Binder design against a Tudor domain-containing protein

The target is a Tudor domain-containing protein from Boreoeutheria, possibly a single domain of it.

Target sequence: MDEDMHYNKVEDVVGSHVEDAVTFWAQSINRNKDIMKIGCSLSEVCPHANSVFGNLDPKKIYGGLFSEDKCWYRCKVLKIISDEKCLVRYVDYGNTEILNRSDIVEIPLNLQFSSVAKKYRLWGLQIPSGQEVTQFDQGRTFLGSLIFEKEIKMRIKATYQDGTVIAQAEYGSVDI

Starting minibinder sequence: MSREKAEAILRRLERRYEEFMRTYDPDDPEDRVLRDYLLRRMARWARRNYGEEWAEEYLSRLRR

Predicted starting complex, target first:
Amino acid sequence: MDEDMHYNKVEDVVGSHVEDAVTFWAQSINRNKDIMKIGCSLSEVCPHANSVFGNLDPKKIYGGLFSEDKCWYRCKVLKIISDEKCLVRYVDYGNTEILNRSDIVEIPLNLQFSSVAKKYRLWGLQIPSGQEVTQFDQGRTFLGSLIFEKEIKMRIKATYQDGTVIAQAEYGSVDI
Amino acid sequence: MSREKAEAILRRLERRYEEFMRTYDPDDPEDRVLRDYLLRRMARWARRNYGEEWAEEYLSRLRR
Repeated sequence: MDEDMHYNKVEDVVGSHVEDAVTFWAQSINRNKDIMKIGCSLSEVCPHANSVFGNLDPKKIYGGLFSEDKCWYRCKVLKIISDEKCLVRYVDYGNTEILNRSDIVEIPLNLQFSSVAKKYRLWGLQIPSGQEVTQFDQGRTFLGSLIFEKEIKMRIKATYQDGTVIAQAEYGSVDI
Repeated sequence: MSREKAEAILRRLERRYEEFMRTYDPDDPEDRVLRDYLLRRMARWARRNYGEEWAEEYLSRLRR
């Protein structure tokens, strides 16, 4: 059937952020160079950019200074917390942070393209066969151990209108 | 706490560098710029968390 062009196709991804027990963000392994290009471009432009004063546009992509490594990443504003603080999501990775407005800057139009990371929601749980089944628990921490910084094959089952991919995770041959 | 996080971030950078280098073309100017960018990021992070001497040794191993 060709009515669902993406149904059952397999994507190779690397997990970048676990949101909850069934939801995570990941990047296609074919986009590694794009991630580096984005980072390189941001490192060149963001230190010279002005902070955004006035209204922040939730549809716009900004540069955000990530507190943990002090590098610039592309982000969107999710929520205004106060006059000086905003909750942002790093769109190429999926994680969130509360940033000072001074750490949010305008970025050029050529960096306004769609995010590299996608949000995945698990279709179902793949249970290892045999005696390893009981070691396989659902949960945010357990999902993190399976996907974070790991190559995973994702078999696509559906895509929601917000871009969330519903997929079945397939991992390597060893259940440990 | 911050040590485990520092190690995790360095490992992430290292994996990206190694993946990039699998198809690195030294004759492509864009590839040279990206390589230098990644090395600078790793160097800065290593110096920040482990000091200059450790970072120099780390980078010499990586470039080899």

All structures here are models, and every effect on binding is a prediction drawn from them rather than a measurement.

Where R48L is made, the binder's predicted affinity is preserved. Arg48, on the binder's second helix, only grazes the target's Asp69 and Lys70, and leucine finds no lasting partner. The binder's Arg15 also stops resting against the target's Glu149. Position 48 appears to contribute little in this pose, and the starting design remains the running best.

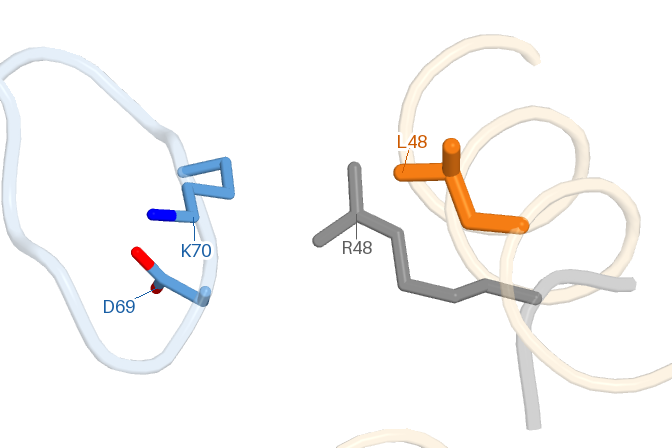
R48L beside the target's Asp69 and Lys70, with the old side chain in gray, the new one in orange and target residues in blue. Here and below, any dashes link polar atoms that lie close in one sampled model; the text counts only contacts that most of the models share.

E19A/Y37P: a much worse binder, by prediction. On the first helix, Glu19 lies against the target's Asn32 and near the like charge of Glu151, while alanine hardly reaches Asn32. On the second, Tyr37 covers the target's Gly39 and Cys40 and hydrogen bonds to the Gly39 backbone, while proline keeps only Cys40. A new salt bridge from the binder's Arg22 to the target's Glu151 does not compensate. Proline is the likelier culprit, since it lacks the amide hydrogen a helix needs, but the substitutions are not separated. Neither is kept.

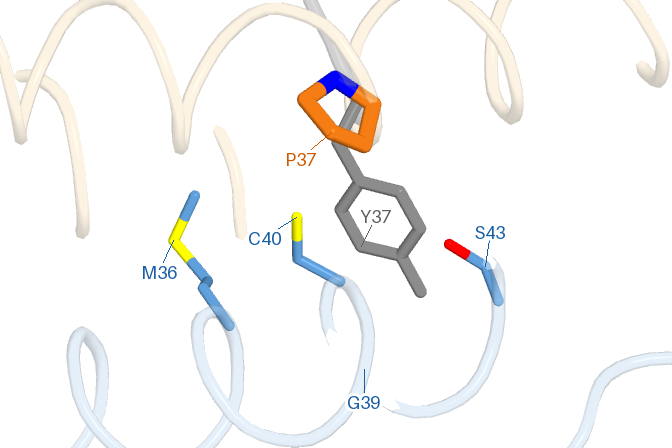
Y37P with the target's Met36, Gly39, Cys40 and Ser43.

With E30V/W45Y, the computed affinity of the binder for the target falls. Both sites are on the second helix. Glu30 lies along the target's Lys37 and forms a salt bridge with it, which the short, neutral valine cannot do. Trp45 rests on the target's Asp69, whereas tyrosine makes no persistent contact. The binder's Arg12 also leaves the target's Glu149. Either substitution could account for the decline, and the mutant is set aside.

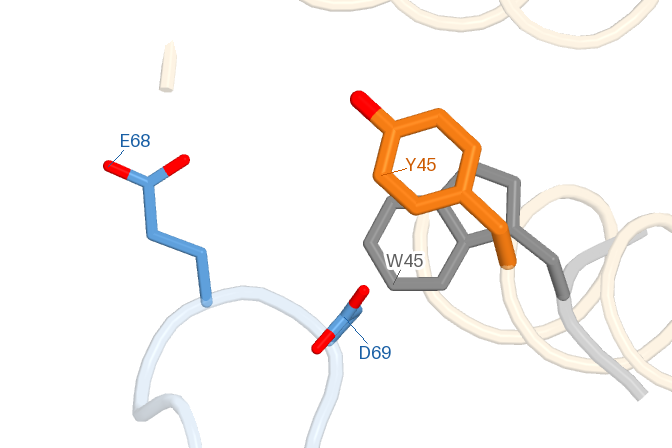
W45Y near the target's Glu68 and Asp69.

Relative to the running best, Y37R/R41V is predicted to make a far poorer binder. The mutant has no reliable bound pose, so only what it gives up can be described. Besides the Tyr37 ring, it loses Arg41, one helical turn along, which pairs with the target's Asp69, leans on Cys71 and hydrogen bonds to Tyr73. Valine has neither the reach nor the charge for that role. Removing neighboring supports together may be too much, and the starting design stands.

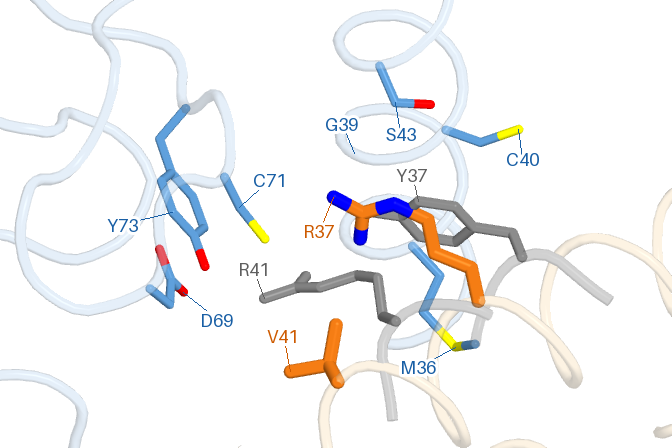
Y37R/R41V with the target's Met36, Gly39, Cys40, Ser43, Asp69, Cys71 and Tyr73.

Where D31E/Y37N is made, modeled affinity holds about level. Glu31, early in the second helix, keeps the salt bridge that Asp31 makes with the target's Lys33. Asn37 stays against the target's Cys40 and hydrogen bonds to Ser43, while the binder's Arg41 takes over the contact and backbone hydrogen bond at Gly39. The binder's Ala8 also meets the target's Phe148, but the salt bridges from Glu30 to the target's Lys37 and from Arg41 to its Asp69 disappear. Gains and losses seem to cancel, so a ring at 37 is not essential in this setting. The running best is unchanged.

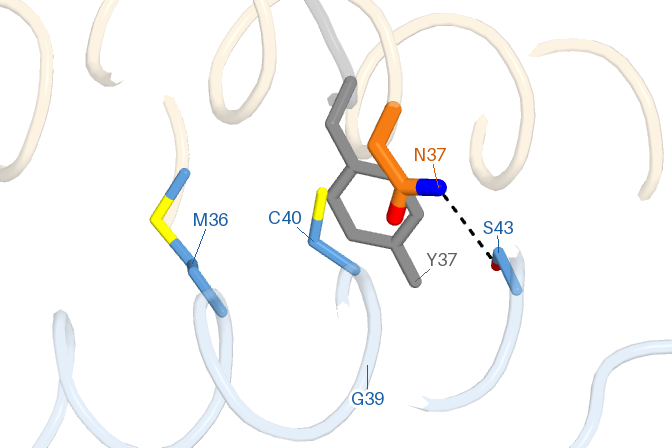
Y37N with the target's Met36, Gly39, Cys40 and Ser43.

R15M/L34F: a much worse binder in the prediction, with no dependable pose. Arg15, on the first helix, forms a salt bridge with the target's Glu149, which neutral methionine cannot replace. Leu34, on the second, nestles among Lys33, Met36, Lys37 and Cys40 of a target helix, where a rigid phenyl ring may be too bulky. Both explanations are plausible, and neither is isolated. The mutant is dropped.

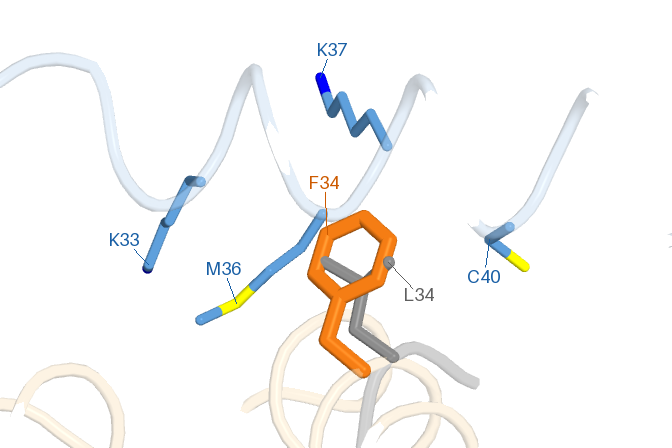
L34F among the target's Lys33, Met36, Lys37 and Cys40.

With F20H/L38F, predicted affinity falls. Phe20, on the first helix, lies across the target's Lys33 and Met36. Histidine keeps Met36 but meets Lys33 through a hydrogen bond instead. Phe38, on the second helix, touches the target's Met36 as Leu38 does, while the binder's Leu34 loses Lys33. The patch may prefer a nonpolar cover to a hydrogen bond, or the larger residue at 38 may crowd it. Neither substitution is carried forward.

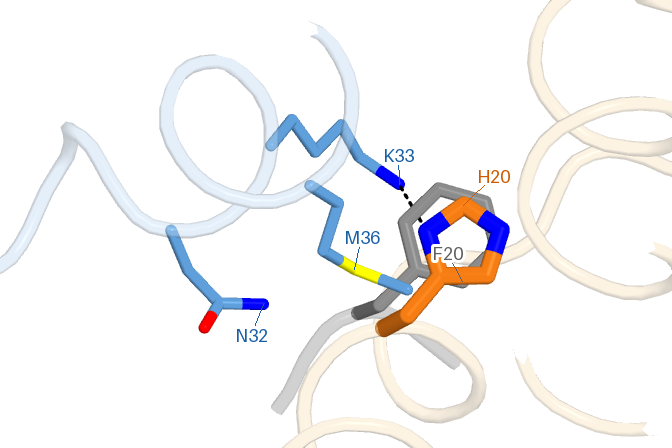
F20H with the target's Asn32, Lys33 and Met36.

Relative to the running best, R12M/F20Y gives a far poorer binder in the model. Arg12, on the first helix, rests against the target's Glu149, and methionine finds no stable contact. Tyr20 keeps the target's Lys33 but loses Met36. The binder's Arg44 reaches the target's Lys70, but Arg15 loses its salt bridge to Glu149, and Glu19 leaves Asn32. The first helix seems to loosen along its length, whether from the missing charge, the added hydroxyl or both. The starting design stays.

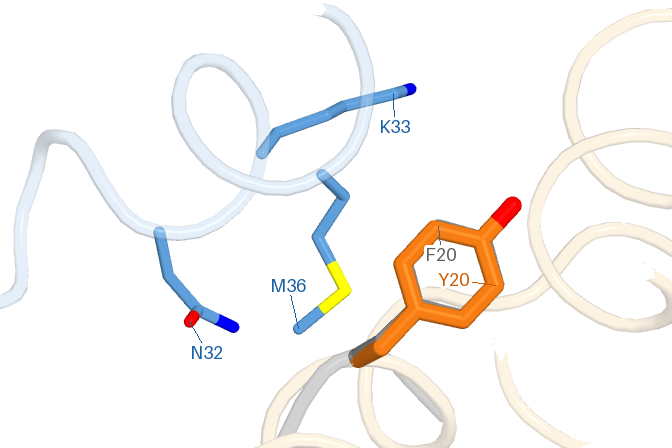
F20Y with the target's Asn32, Lys33 and Met36.

Where L34T/Y37I is made, predicted affinity drops steeply, and the model cannot place the binder with confidence. Leu34 and Tyr37 together cover the target helix from Lys33 to Cys40. Both replacements branch at the beta carbon, which helices tend to disfavor, and threonine also offers less nonpolar surface than leucine. Poorer coverage and a weaker second helix are both possible causes. The mutant is discarded.

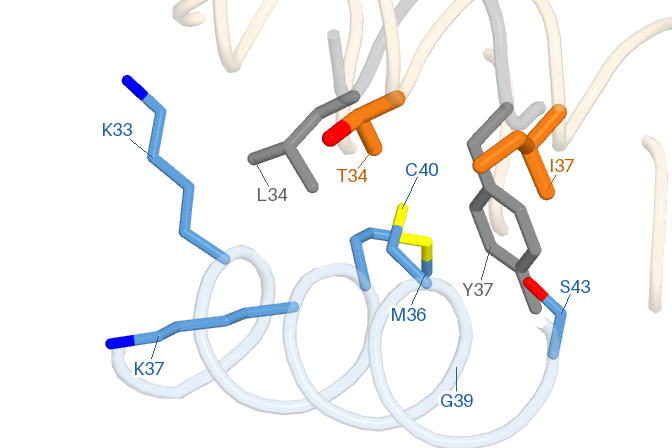
L34T/Y37I against the target's Lys33, Met36, Lys37, Gly39, Cys40 and Ser43.

W45F: a better binder, as computed. Phenylalanine rests on the target's Asp69 just as tryptophan does, and the neighboring Arg44 of the binder gains a hydrogen bond to the backbone of the target's Lys70. On the first helix, Arg15, Glu19 and Phe20 stop pressing on the target's Glu149, Asn32 and Lys33, respectively, so the contacts do not fully explain the gain. A compact ring with no polar group may seat better by this target loop, which would also fit tyrosine's failure to hold Asp69. This mutant becomes the running best.

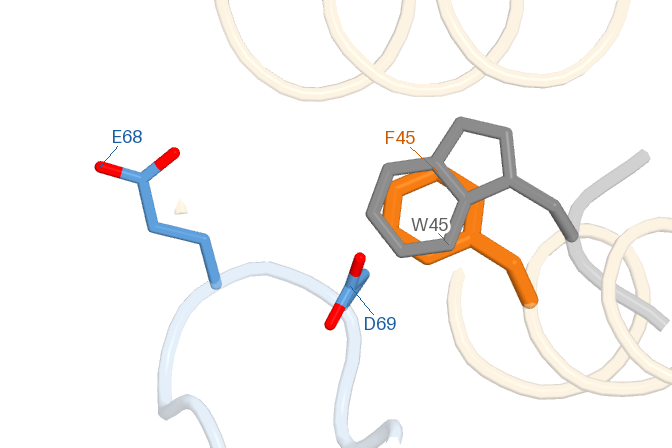
W45F near the target's Glu68 and Asp69.

With D31S/Y37L, the expected affinity for the target falls sharply, and no trustworthy pose emerges. Serine cannot reproduce the salt bridge from Asp31 to the target's Lys33. Leucine lacks both Tyr37's hydrogen bond to the Gly39 backbone and its flat face over the target's Gly39, Cys40 and Ser43. The tolerated D31E/Y37N kept the charge at 31 and a polar group at 37, whereas this mutant keeps neither, and either loss may matter. It is not retained.

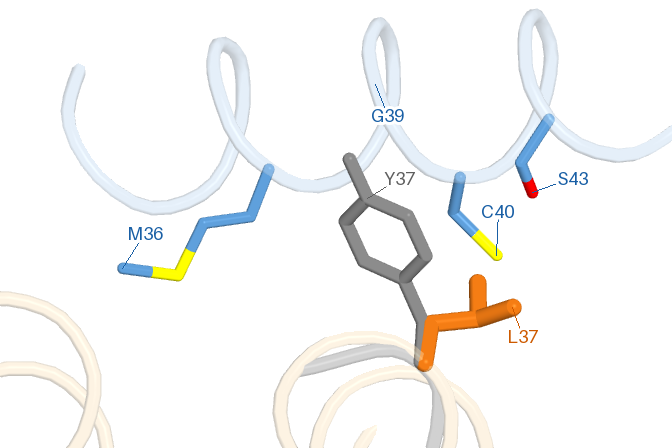
Y37L, with the mutant laid onto the earlier design's pose, beside the target's Met36, Gly39, Cys40 and Ser43.

Relative to the running best, R16L makes the binder a far poorer predicted partner for the target. Arg16, on the first helix, hydrogen bonds to the target's Gln27 and Asn32, whereas leucine only leans on Ile35. The binder's Arg12 loses a salt bridge it makes with the target's Asp69 in the running best, and Arg44 loses its bond to Lys70. Gains from the binder's Met1 to the target's Glu68, and from Arg41 to Asp69 and Tyr73, do not offset this. The site seems to need a polar side chain, and Arg16 stays for this round.

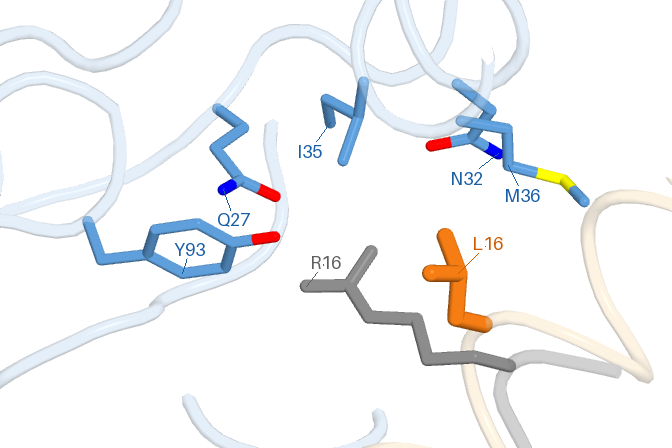
R16L with the target's Gln27, Asn32, Ile35, Met36 and Tyr93.

Where F20L is made, modeled affinity slips. Leucine still touches the target's Met36, but the binder's Leu34 loses the target's Lys33 and Cys40. The binder's Arg12 switches its salt bridge from the target's Asp69 to Glu149, while Arg15 and Arg16 settle against Glu149 and Ile35. Being nonpolar is apparently not enough at 20. Together with the histidine and tyrosine mutants, this suggests that phenylalanine's particular shape and nonpolar ring help seat both helices. Phe20 is retained.

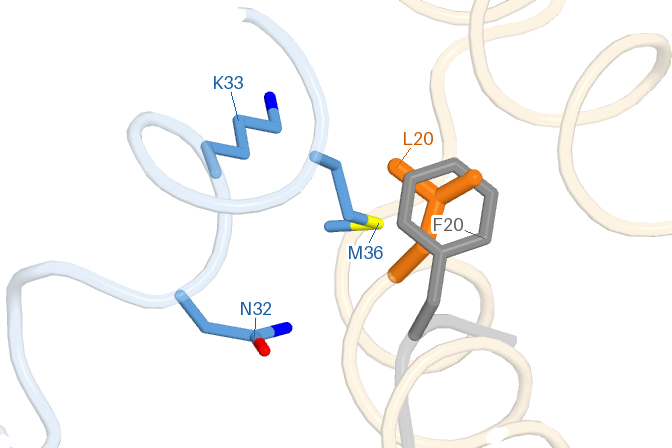
F20L with the target's Asn32, Lys33 and Met36.

R16E/V33R: a better binder, by prediction. Glu16 gives up arginine's hydrogen bonds to the target's Gln27 and Asn32 and only brushes Met36 and Tyr93. On the second helix, Val33 scarcely reaches the target's Cys40, while arginine lies along it and forms a salt bridge with Glu44. The binder's Arg15 and Phe20 regain the target's Glu149 and Lys33, and Thr23 makes a backbone hydrogen bond with Lys33, though Leu34 loses that residue. The new salt bridge is an attractive explanation, but it is not tested alone. Arginine itself is evidently dispensable at 16 here, so leucine's problem may have been its nonpolar character. Both substitutions join W45F in the running best.

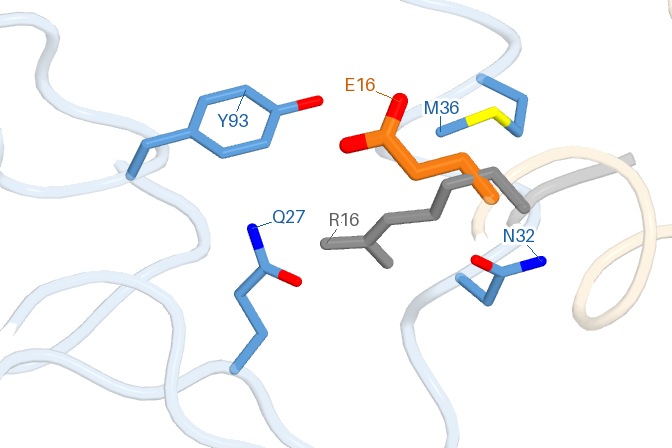
R16E with the target's Gln27, Asn32, Met36 and Tyr93.

With L13H/E19A, predicted affinity rises. Leu13, on the first helix, makes only glancing contact with the target's Asp69, while histidine both rests on it and hydrogen bonds to it, a natural match for a carboxylate. Ala19 sits against the target's Asn32, which Glu19 only skims in the running best, and removes a negative charge from the vicinity of Glu151. The binder's Met1 gains the target's Glu68, and Arg12 gains Tyr93 and Glu149, while Thr23's hydrogen bond goes. Credit cannot be divided, but alanine's presence here points to proline as the trouble in E19A/Y37P. Both substitutions are carried forward.

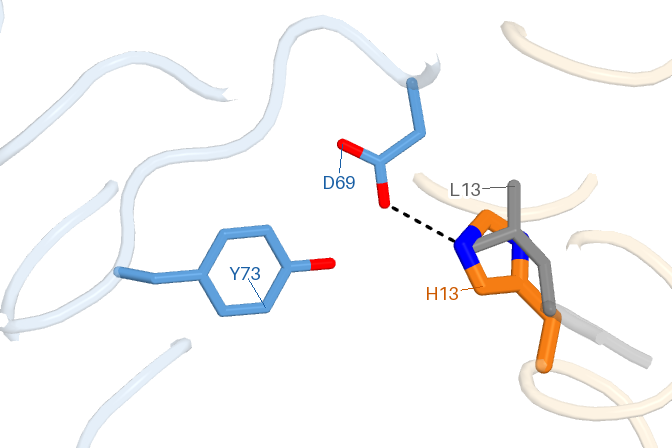
L13H with the target's Asp69 and Tyr73.

Relative to the running best, E30L/Y37F yields an equivalent binder in the model. Leu30 lies against the target's Lys37, which Glu30 by now hardly contacts. Phe37 covers the target's Gly39, Cys40 and Ser43 just as tyrosine does, and since tyrosine no longer hydrogen bonds there, its hydroxyl is probably expendable. The binder's Arg11 gains a salt bridge to the target's Glu149, while Arg12 leaves Glu149 and Arg15 leaves Val14. The running best stays as it is.

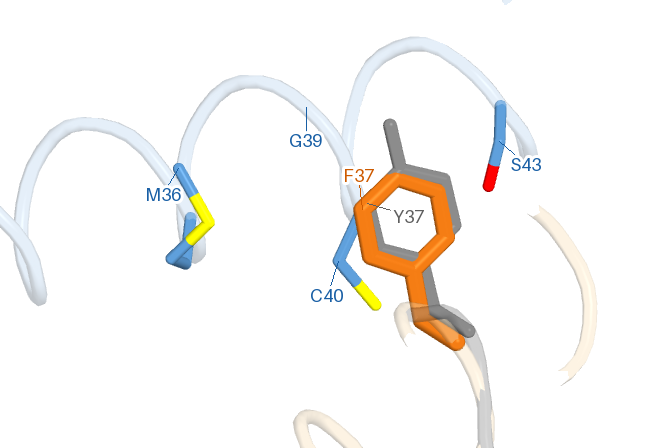
Y37F with the target's Met36, Gly39, Cys40 and Ser43.

The best design overall carries L13H/R16E/E19A/V33R/W45F. It is predicted to bind far better than the starting design, with a confidently modeled interface.

Final sequence: MSREKAEAILRRHEREYEAFMRTYDPDDPEDRRLRDYLLRRMARFARRNYGEEWAEEYLSRLRR

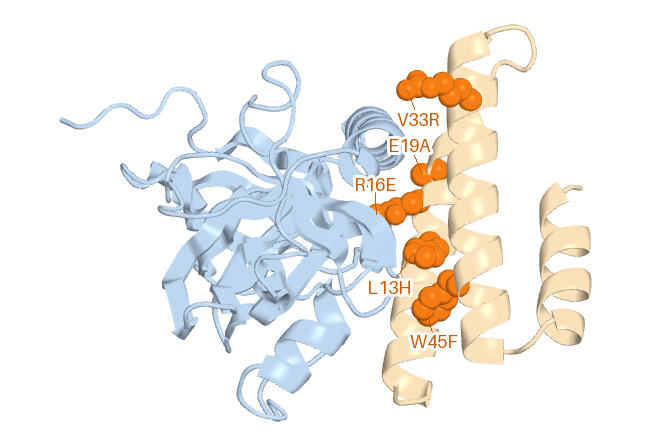
The whole final complex, with the target in pale blue, the binder in pale orange and side chains that differ from the start as orange spheres.

The predictions favor a binder that covers the target helix from Asn32 to Glu44 with nonpolar side chains flanked by complementary charges. That means phenylalanine at binder position 20, leucine at 34 and 38, an acid at 31 for the target's Lys33, and arginine at 33 for its Glu44. Position 37 accepts tyrosine, phenylalanine or asparagine in the combinations tried. Around the target's acidic Glu68, Asp69 and Glu149, the favored design offers Lys5, Arg12, His13 and Arg15, with Phe45 on Asp69 and Arg41 and Arg44 at the adjoining Cys71 and Lys70. Position 19 can be small, and 16 appears to need polarity, with Glu16 hydrogen bonding to the target's Tyr93 in the final model. Position 48 looks permissive, as does 30 in the final background.

The predictions disfavor leucine at 16 or 20, each tested alone. With less certainty, because they come from paired substitutions, they also argue against proline, arginine or aliphatic residues at 37, replacing Leu34, polar rings at 20, and stripping the charge from 12, 15, 31 or 41.